Nanobody mutations against a C_GCAxxG_C_C family protein

The surface this nanobody covers is formed by two helical stretches and the C-terminal tail of a C_GCAxxG_C_C family protein from unclassified Theionarchaea. It combines a largely nonpolar patch with charged arginines and glutamates. All structures and outcomes here are computed, and none comes from an assay.

Target sequence: MDASEYSESGYNCAESVLLGLSDFLNEPCDCIPRIATGFGGGMKTGSVCGAVSGAVIAIGLHYGRKTAQDTEKRDLCYERVQEFLSAFKREHQTIICRDLLGVDITTEEGRTQYKKGNLHKKCESCVATAFRIARTLLAAE

Starting nanobody: QVQLVESGGGLVQAGGSLRLSCAASGSISKYFAIGWYRQAPGKQRELVAAIILSGSILYADSVKGRFTLSRDNAKNTVYLQMNSLKPEDTAVYYCNVDDGKEYWGQGTQVTVSS

Backbone model:
Amino acid sequence: MDASEYSESGYNCAESVLLGLSDFLNEPCDCIPRIATGFGGGMKTGSVCGAVSGAVIAIGLHYGRKTAQDTEKRDLCYERVQEFLSAFKREHQTIICRDLLGVDITTEEGRTQYKKGNLHKKCESCVATAFRIARTLLAAE
Amino acid sequence: QVQLVESGGGLVQAGGSLRLSCAASGSISKYFAIGWYRQAPGKQRELVAAIILSGSILYADSVKGRFTLSRDNAKNTVYLQMNSLKPEDTAVYYCNVDDGKEYWGQGTQVTVSS
Repeated sequence: MDASEYSESGYNCAESVLLGLSDFLNEPCDCIPRIATGFGGGMKTGSVCGAVSGAVIAIGLHYGRKTAQDTEKRDLCYERVQEFLSAFKREHQTIICRDLLGVDITTEEGRTQYKKGNLHKKCESCVATAFRIARTLLAAE
Repeated sequence: QVQLVESGGGLVQAGGSLRLSCAASGSISKYFAIGWYRQAPGKQRELVAAIILSGSILYADSVKGRFTLSRDNAKNTVYLQMNSLKPEDTAVYYCNVDDGKEYWGQGTQVTVSS
């Protein structure tokens, strides 16, 4: 299932991206999607976009290291994350939720403007972008 | 708009070689990704090889050591050198570009006979 389908099912942006990429990788883990839940809403502070966080977690599942001595895996994982972030910023200019939406979702006024402005469509765009970019980086088996 | 023109497919015996080319209408050094996917009958389209923005080259495990992806930025062209071909490599090969939107070539048939 694609990340957009998970988002339509009621998962947050981070969970949706992680679930979609986990399906693509065929790497089951009881920890998915729950390790991503806390990243929704920019960790509920409007900070780093949840779609970005979910993608970074998935990159870590594939490229990440299991021990501190494996500095080669660490550095490769860092490189893939930087490639992802650079590509995401080329399309969306920022990774910060407040900047992406133009509102501060931690305030009542910002939440009202989010609803009135249909800013969920921007979130959906970020989910689709994060999923597409990360899937390419993860496509090597 | 990115236009992609593929060439170099055909029929070859197992163990043989082919070289695919994809000429792009834009500067290939600026794309997030440019490379090749393939689709065998009854199967899903899968990545073969891609050059990403950093210059890193990604290969599917099934082709590592046999296929080599390269580029000529002056000609805006990527090449897929396919050596030690197997019947399992039989597919339509598609050039693919990701520059915020995906673009696909028309496809070129590669058939590897036993």

Numbering is sequential along each chain and follows no antibody scheme. At the start, binder F32 in CDR1 rests on the target's A87, I133, T136 and L137. CDR2 reaches target E83, R90 and the end of the last helix, while in CDR3, D98 and D99 form salt bridges with target R132 and R90, respectively. Every mutation is made in the binder, on the current lead, which is initially this starting design.

The L53→F change in CDR2 is predicted to help binding. Leucine touches only target R90, whereas phenylalanine spreads across E83, S86, A87 and R90. The broad ring probably covers these turns of helix better than a branched chain can. The backbone of binder G100 also gains a hydrogen bond to target R132. This design becomes the current lead.

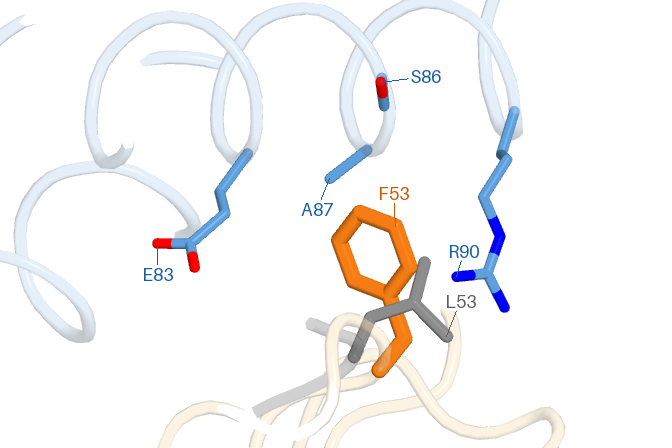
L53→F beside target E83, S86, A87 and R90, with the old side chain gray, the new one orange and target residues blue. Throughout, dashed lines are the polar contacts of just the one model drawn; the text goes by what most predictions agree on, which may be fewer bonds.

The sequence containing F53→M is expected to bind far more loosely than the current lead. The complex cannot be placed reliably, so what replaces the ring's contacts is unknown. A flexible methionine may be a poor substitute for a flat, rigid surface against the helix. F53 stays.

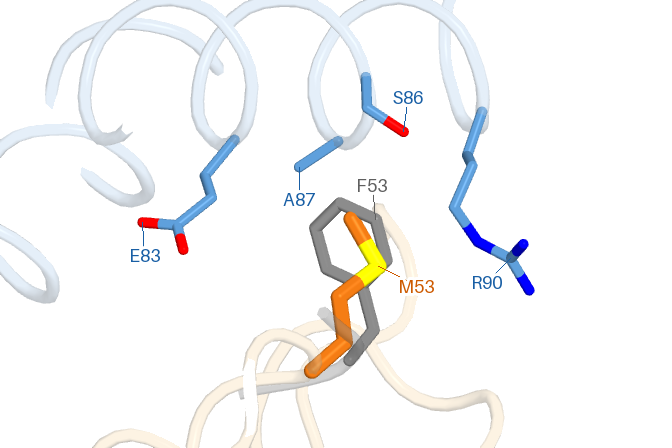
F53→M with target E83, S86, A87 and R90.

The S54→N variant, also in CDR2, is a weaker predicted binder than the current lead. Asparagine keeps serine's hydrogen bond to target E83 and also reaches L137, but the nanobody shifts. Binder F32 trades target A87 and L137 for R132, binder I52 gains T136 and A140, and binder L47 leaves A139. Accommodating the larger side chain may unseat F32 from the nonpolar patch. Serine is kept.

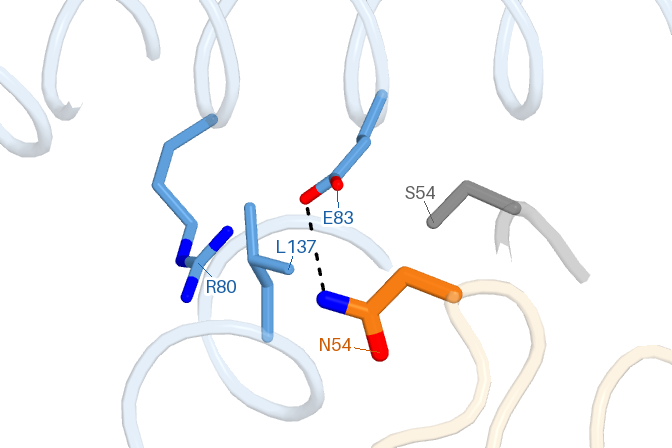
S54→N with target R80, E83 and L137.

In predicted binding, G100→Y in CDR3 is neither a clear gain nor a clear loss. The backbone hydrogen bond to target R132 disappears, and the tyrosine lies against target R90 and E91. The new contact may roughly compensate for the lost one. The current lead keeps its glycine.

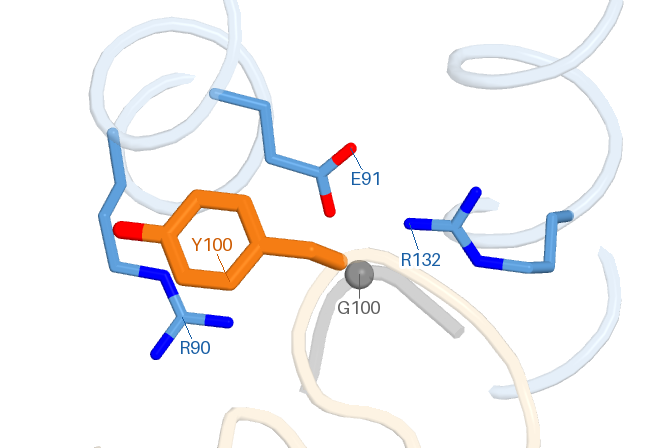
G100→Y with target R90, E91 and R132.

With S56→R in CDR2, the binder is expected to bind much more tightly. Serine hydrogen-bonds to target E79 and E83, while arginine makes a salt bridge with E83 and lies along R80. The charge pairing plausibly outweighs repulsion from R80, since arginines can stack despite their like charge. Elsewhere, binder L58 exchanges target L137 for T136, binder K64 replaces D61 against target E141, and binder S54 sits less snugly on E83 while keeping its hydrogen bond. R56 joins F53 in the current lead.

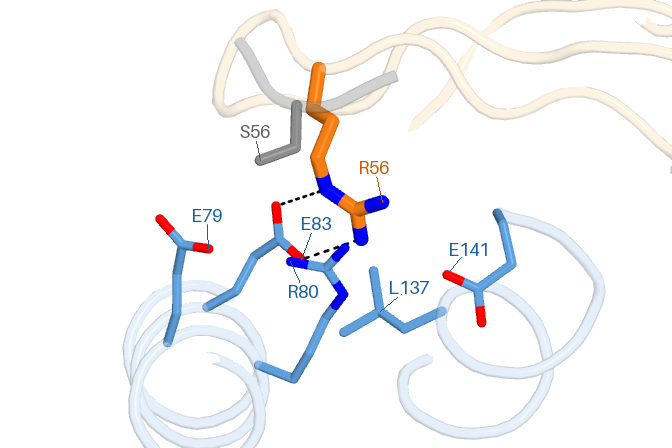
S56→R with target E79, R80, E83, L137 and E141.

The F53→G change hurts modelled binding. Glycine has no side chain to cover target E83, S86, A87 and R90, and it makes no lasting contact. This supports a role for the ring, although the contacts do not explain why the earlier methionine costs more than removing the side chain does here. F53 is retained.

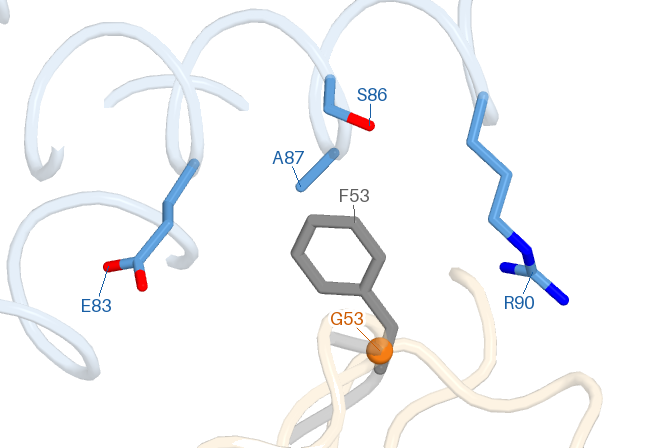
F53→G with target E83, S86, A87 and R90.

The sequence containing F32→W in CDR1 is predicted to bind more loosely. Tryptophan meets the same target residues as phenylalanine: A87, I133, T136 and L137. Binder L58 regains target L137 and binder D99 pairs with R90, but target E83 loses both its contact with F53 and its hydrogen bond from S54. The bulkier ring seems to disturb CDR2 without reaching any new residue itself, and the mutation is dropped.

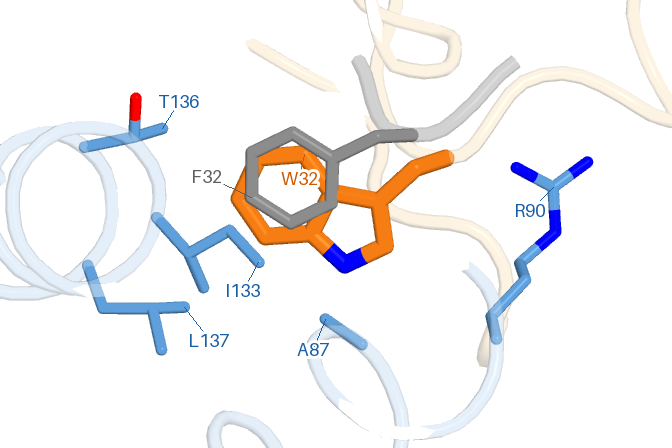
F32→W with target A87, R90, I133, T136 and L137.

The D98→Q variant in CDR3 is computed to be a weaker binder than the current lead. Aspartate forms a salt bridge with target R132, though it sits near the negative E91. Glutamine instead touches and hydrogen-bonds to target T136. Binder G100 gains a backbone hydrogen bond to E91, and binder I52 loses E83. The salt bridge appears to be worth more than the new bonds and the relief of repulsion, and D98 stays.

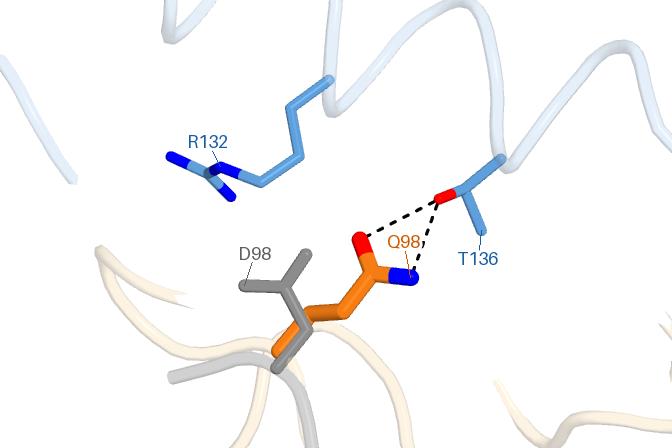
D98→Q with target R132 and T136.

In predicted binding, G100→L is a step backward. Leucine preserves the backbone hydrogen bond to target R132 and adds contact with E91, so the contacts alone do not explain the loss. A purely nonpolar group beside a carboxylate may displace water and offer little in return. The current lead is unchanged.

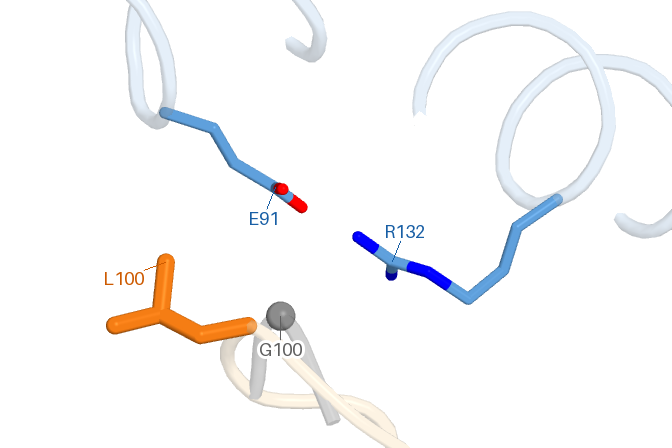
G100→L with target E91 and R132.

With D98→W, the binder is expected to bind far less tightly. No dependable bound arrangement emerges. Like glutamine, tryptophan lacks the charge that pairs with target R132, and its bulk may add a problem of fit. Aspartate is kept.

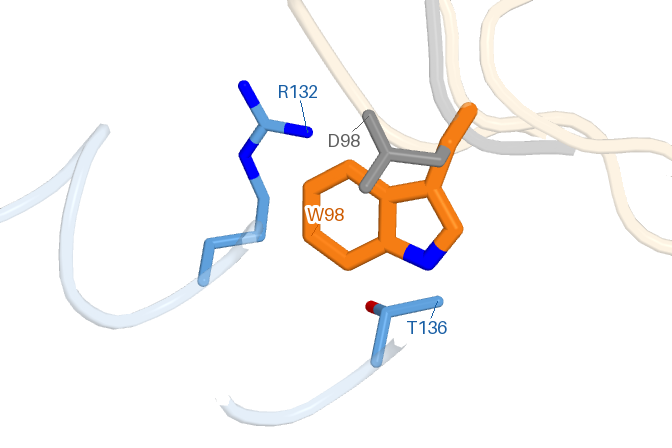
D98→W with target R132 and T136.

The G100→D change is predicted to hurt binding badly. The backbone hydrogen bond to target R132 survives and binder D99 gains one as well, while binder K64 loses target E141. These changes hardly account for so large a drop. Another acid next to binder D98 and D99, with target E91 nearby, may concentrate too much negative charge. The design is set aside.

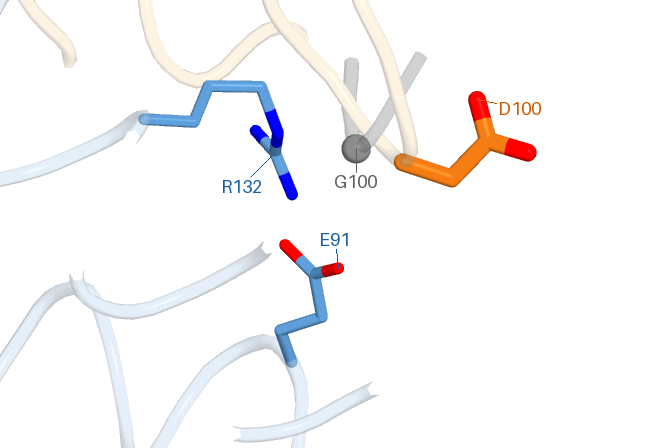
G100→D with target E91 and R132.

The sequence containing S54→A is modelled as binding far more loosely. Removing the hydroxyl removes the hydrogen bond to target E83, leaving alanine with no stable contact, and neighbouring binder F53 also loses E83. Serine probably helps hold this part of CDR2 against the helix, and it remains in the current lead.

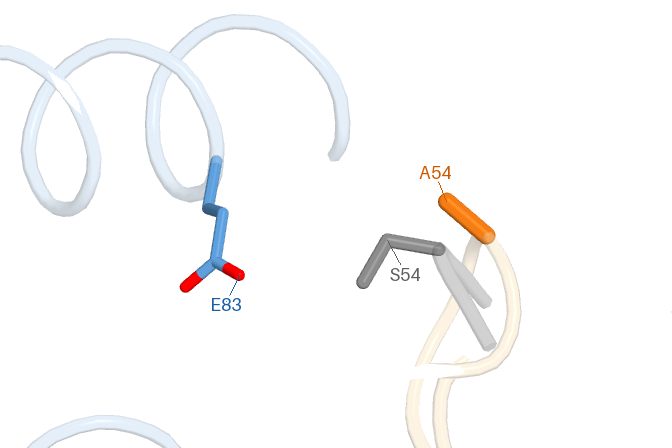
S54→A with target E83.

The S54→Y variant is a far weaker predicted binder than the current lead. Its placement is too uncertain to show whether any bond to target E83 remains. Tyrosine has a hydroxyl, but carries it at the far end of a large ring. Together with asparagine and alanine, it suggests that this position needs both small size and a hydrogen-bond donor. S54 stays.

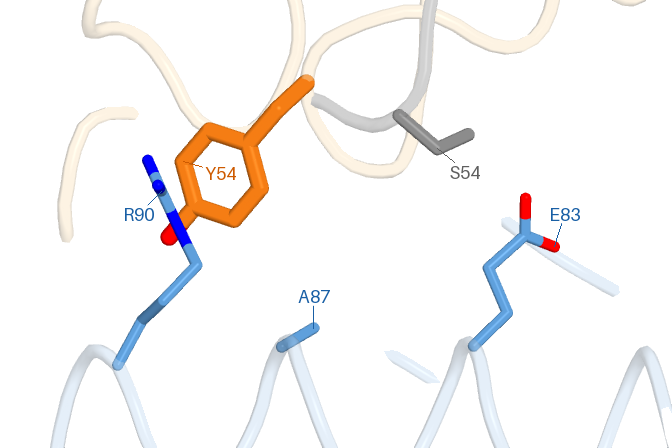
S54→Y laid onto the current lead's pose, with target E83, A87 and R90.

In computed binding, G100→P is a large step backward. Proline touches target E91 and keeps the backbone hydrogen bond to R132, and binder R56 gains a salt bridge with target E141. Nothing in these contacts explains the result, though proline's restricted backbone may strain CDR3. The mutation is not carried forward.

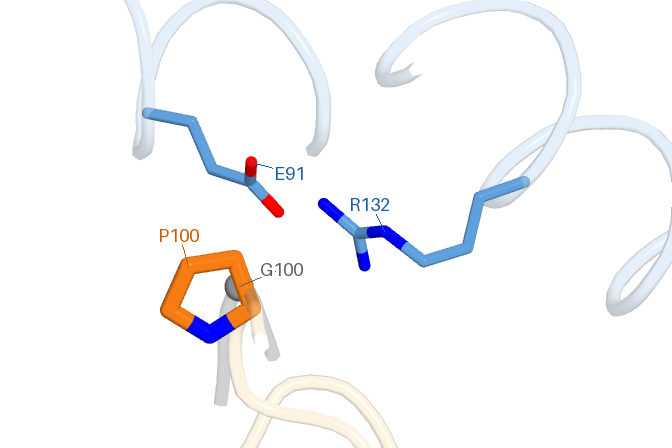
G100→P with target E91 and R132.

With Y31→F in CDR1, the binder is expected to bind more tightly. Tyrosine only grazes target R90, whereas the phenylalanine backbone hydrogen-bonds to it, taking over from the backbone of binder K30. Losing the hydroxyl may let the loop settle more favorably, but this exchange of similar bonds leaves the cause uncertain. The design becomes the current lead.

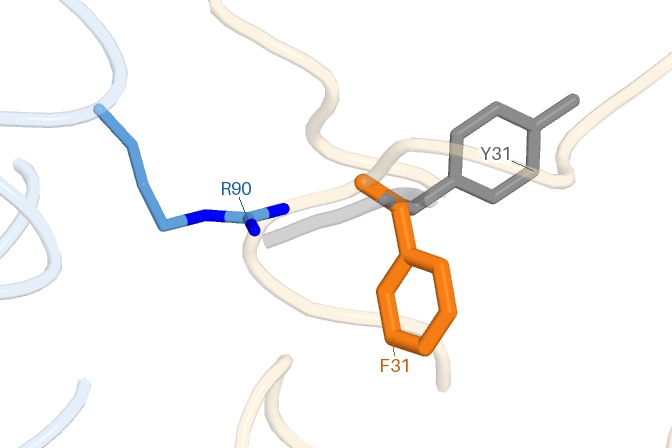
Y31→F with target R90.

The best design overall is Y31→F + L53→F + S56→R. It is predicted to bind far better than the starting nanobody, and its interface is modelled with confidence.

Final sequence: QVQLVESGGGLVQAGGSLRLSCAASGSISKFFAIGWYRQAPGKQRELVAAIIFSGRILYADSVKGRFTLSRDNAKNTVYLQMNSLKPEDTAVYYCNVDDGKEYWGQGTQVTVSS

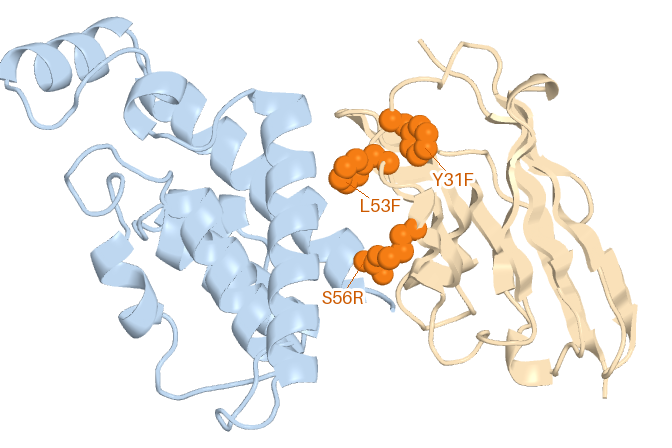
The final complex, with the target pale blue, the binder pale orange and the side chains of F31, F53 and R56 as orange spheres.

The predictions favor a binder that lays phenylalanines against the helices and secures them with specific polar contacts. Binder F32 covers the patch around target A87, I133 and L137, and binder F53 covers the stretch from target E83 to R90. Phenylalanine is also preferred to tyrosine at binder position 31, where the backbone meets R90. Target E83 is best served by a small donor at binder position 54 and an arginine at 56, and target R132 by an acid at 98. Binder L47, I52, L58, Y59, K64 and E102 complete the interface, but their preferences are untested.

The predictions disfavor enlarging F32, giving up the ring at 53, enlarging S54 or removing its hydroxyl, and replacing D98 with a neutral residue. At binder position 100 they accept glycine or tyrosine and argue against leucine, aspartate and proline, even though those three keep the backbone bond to target R132.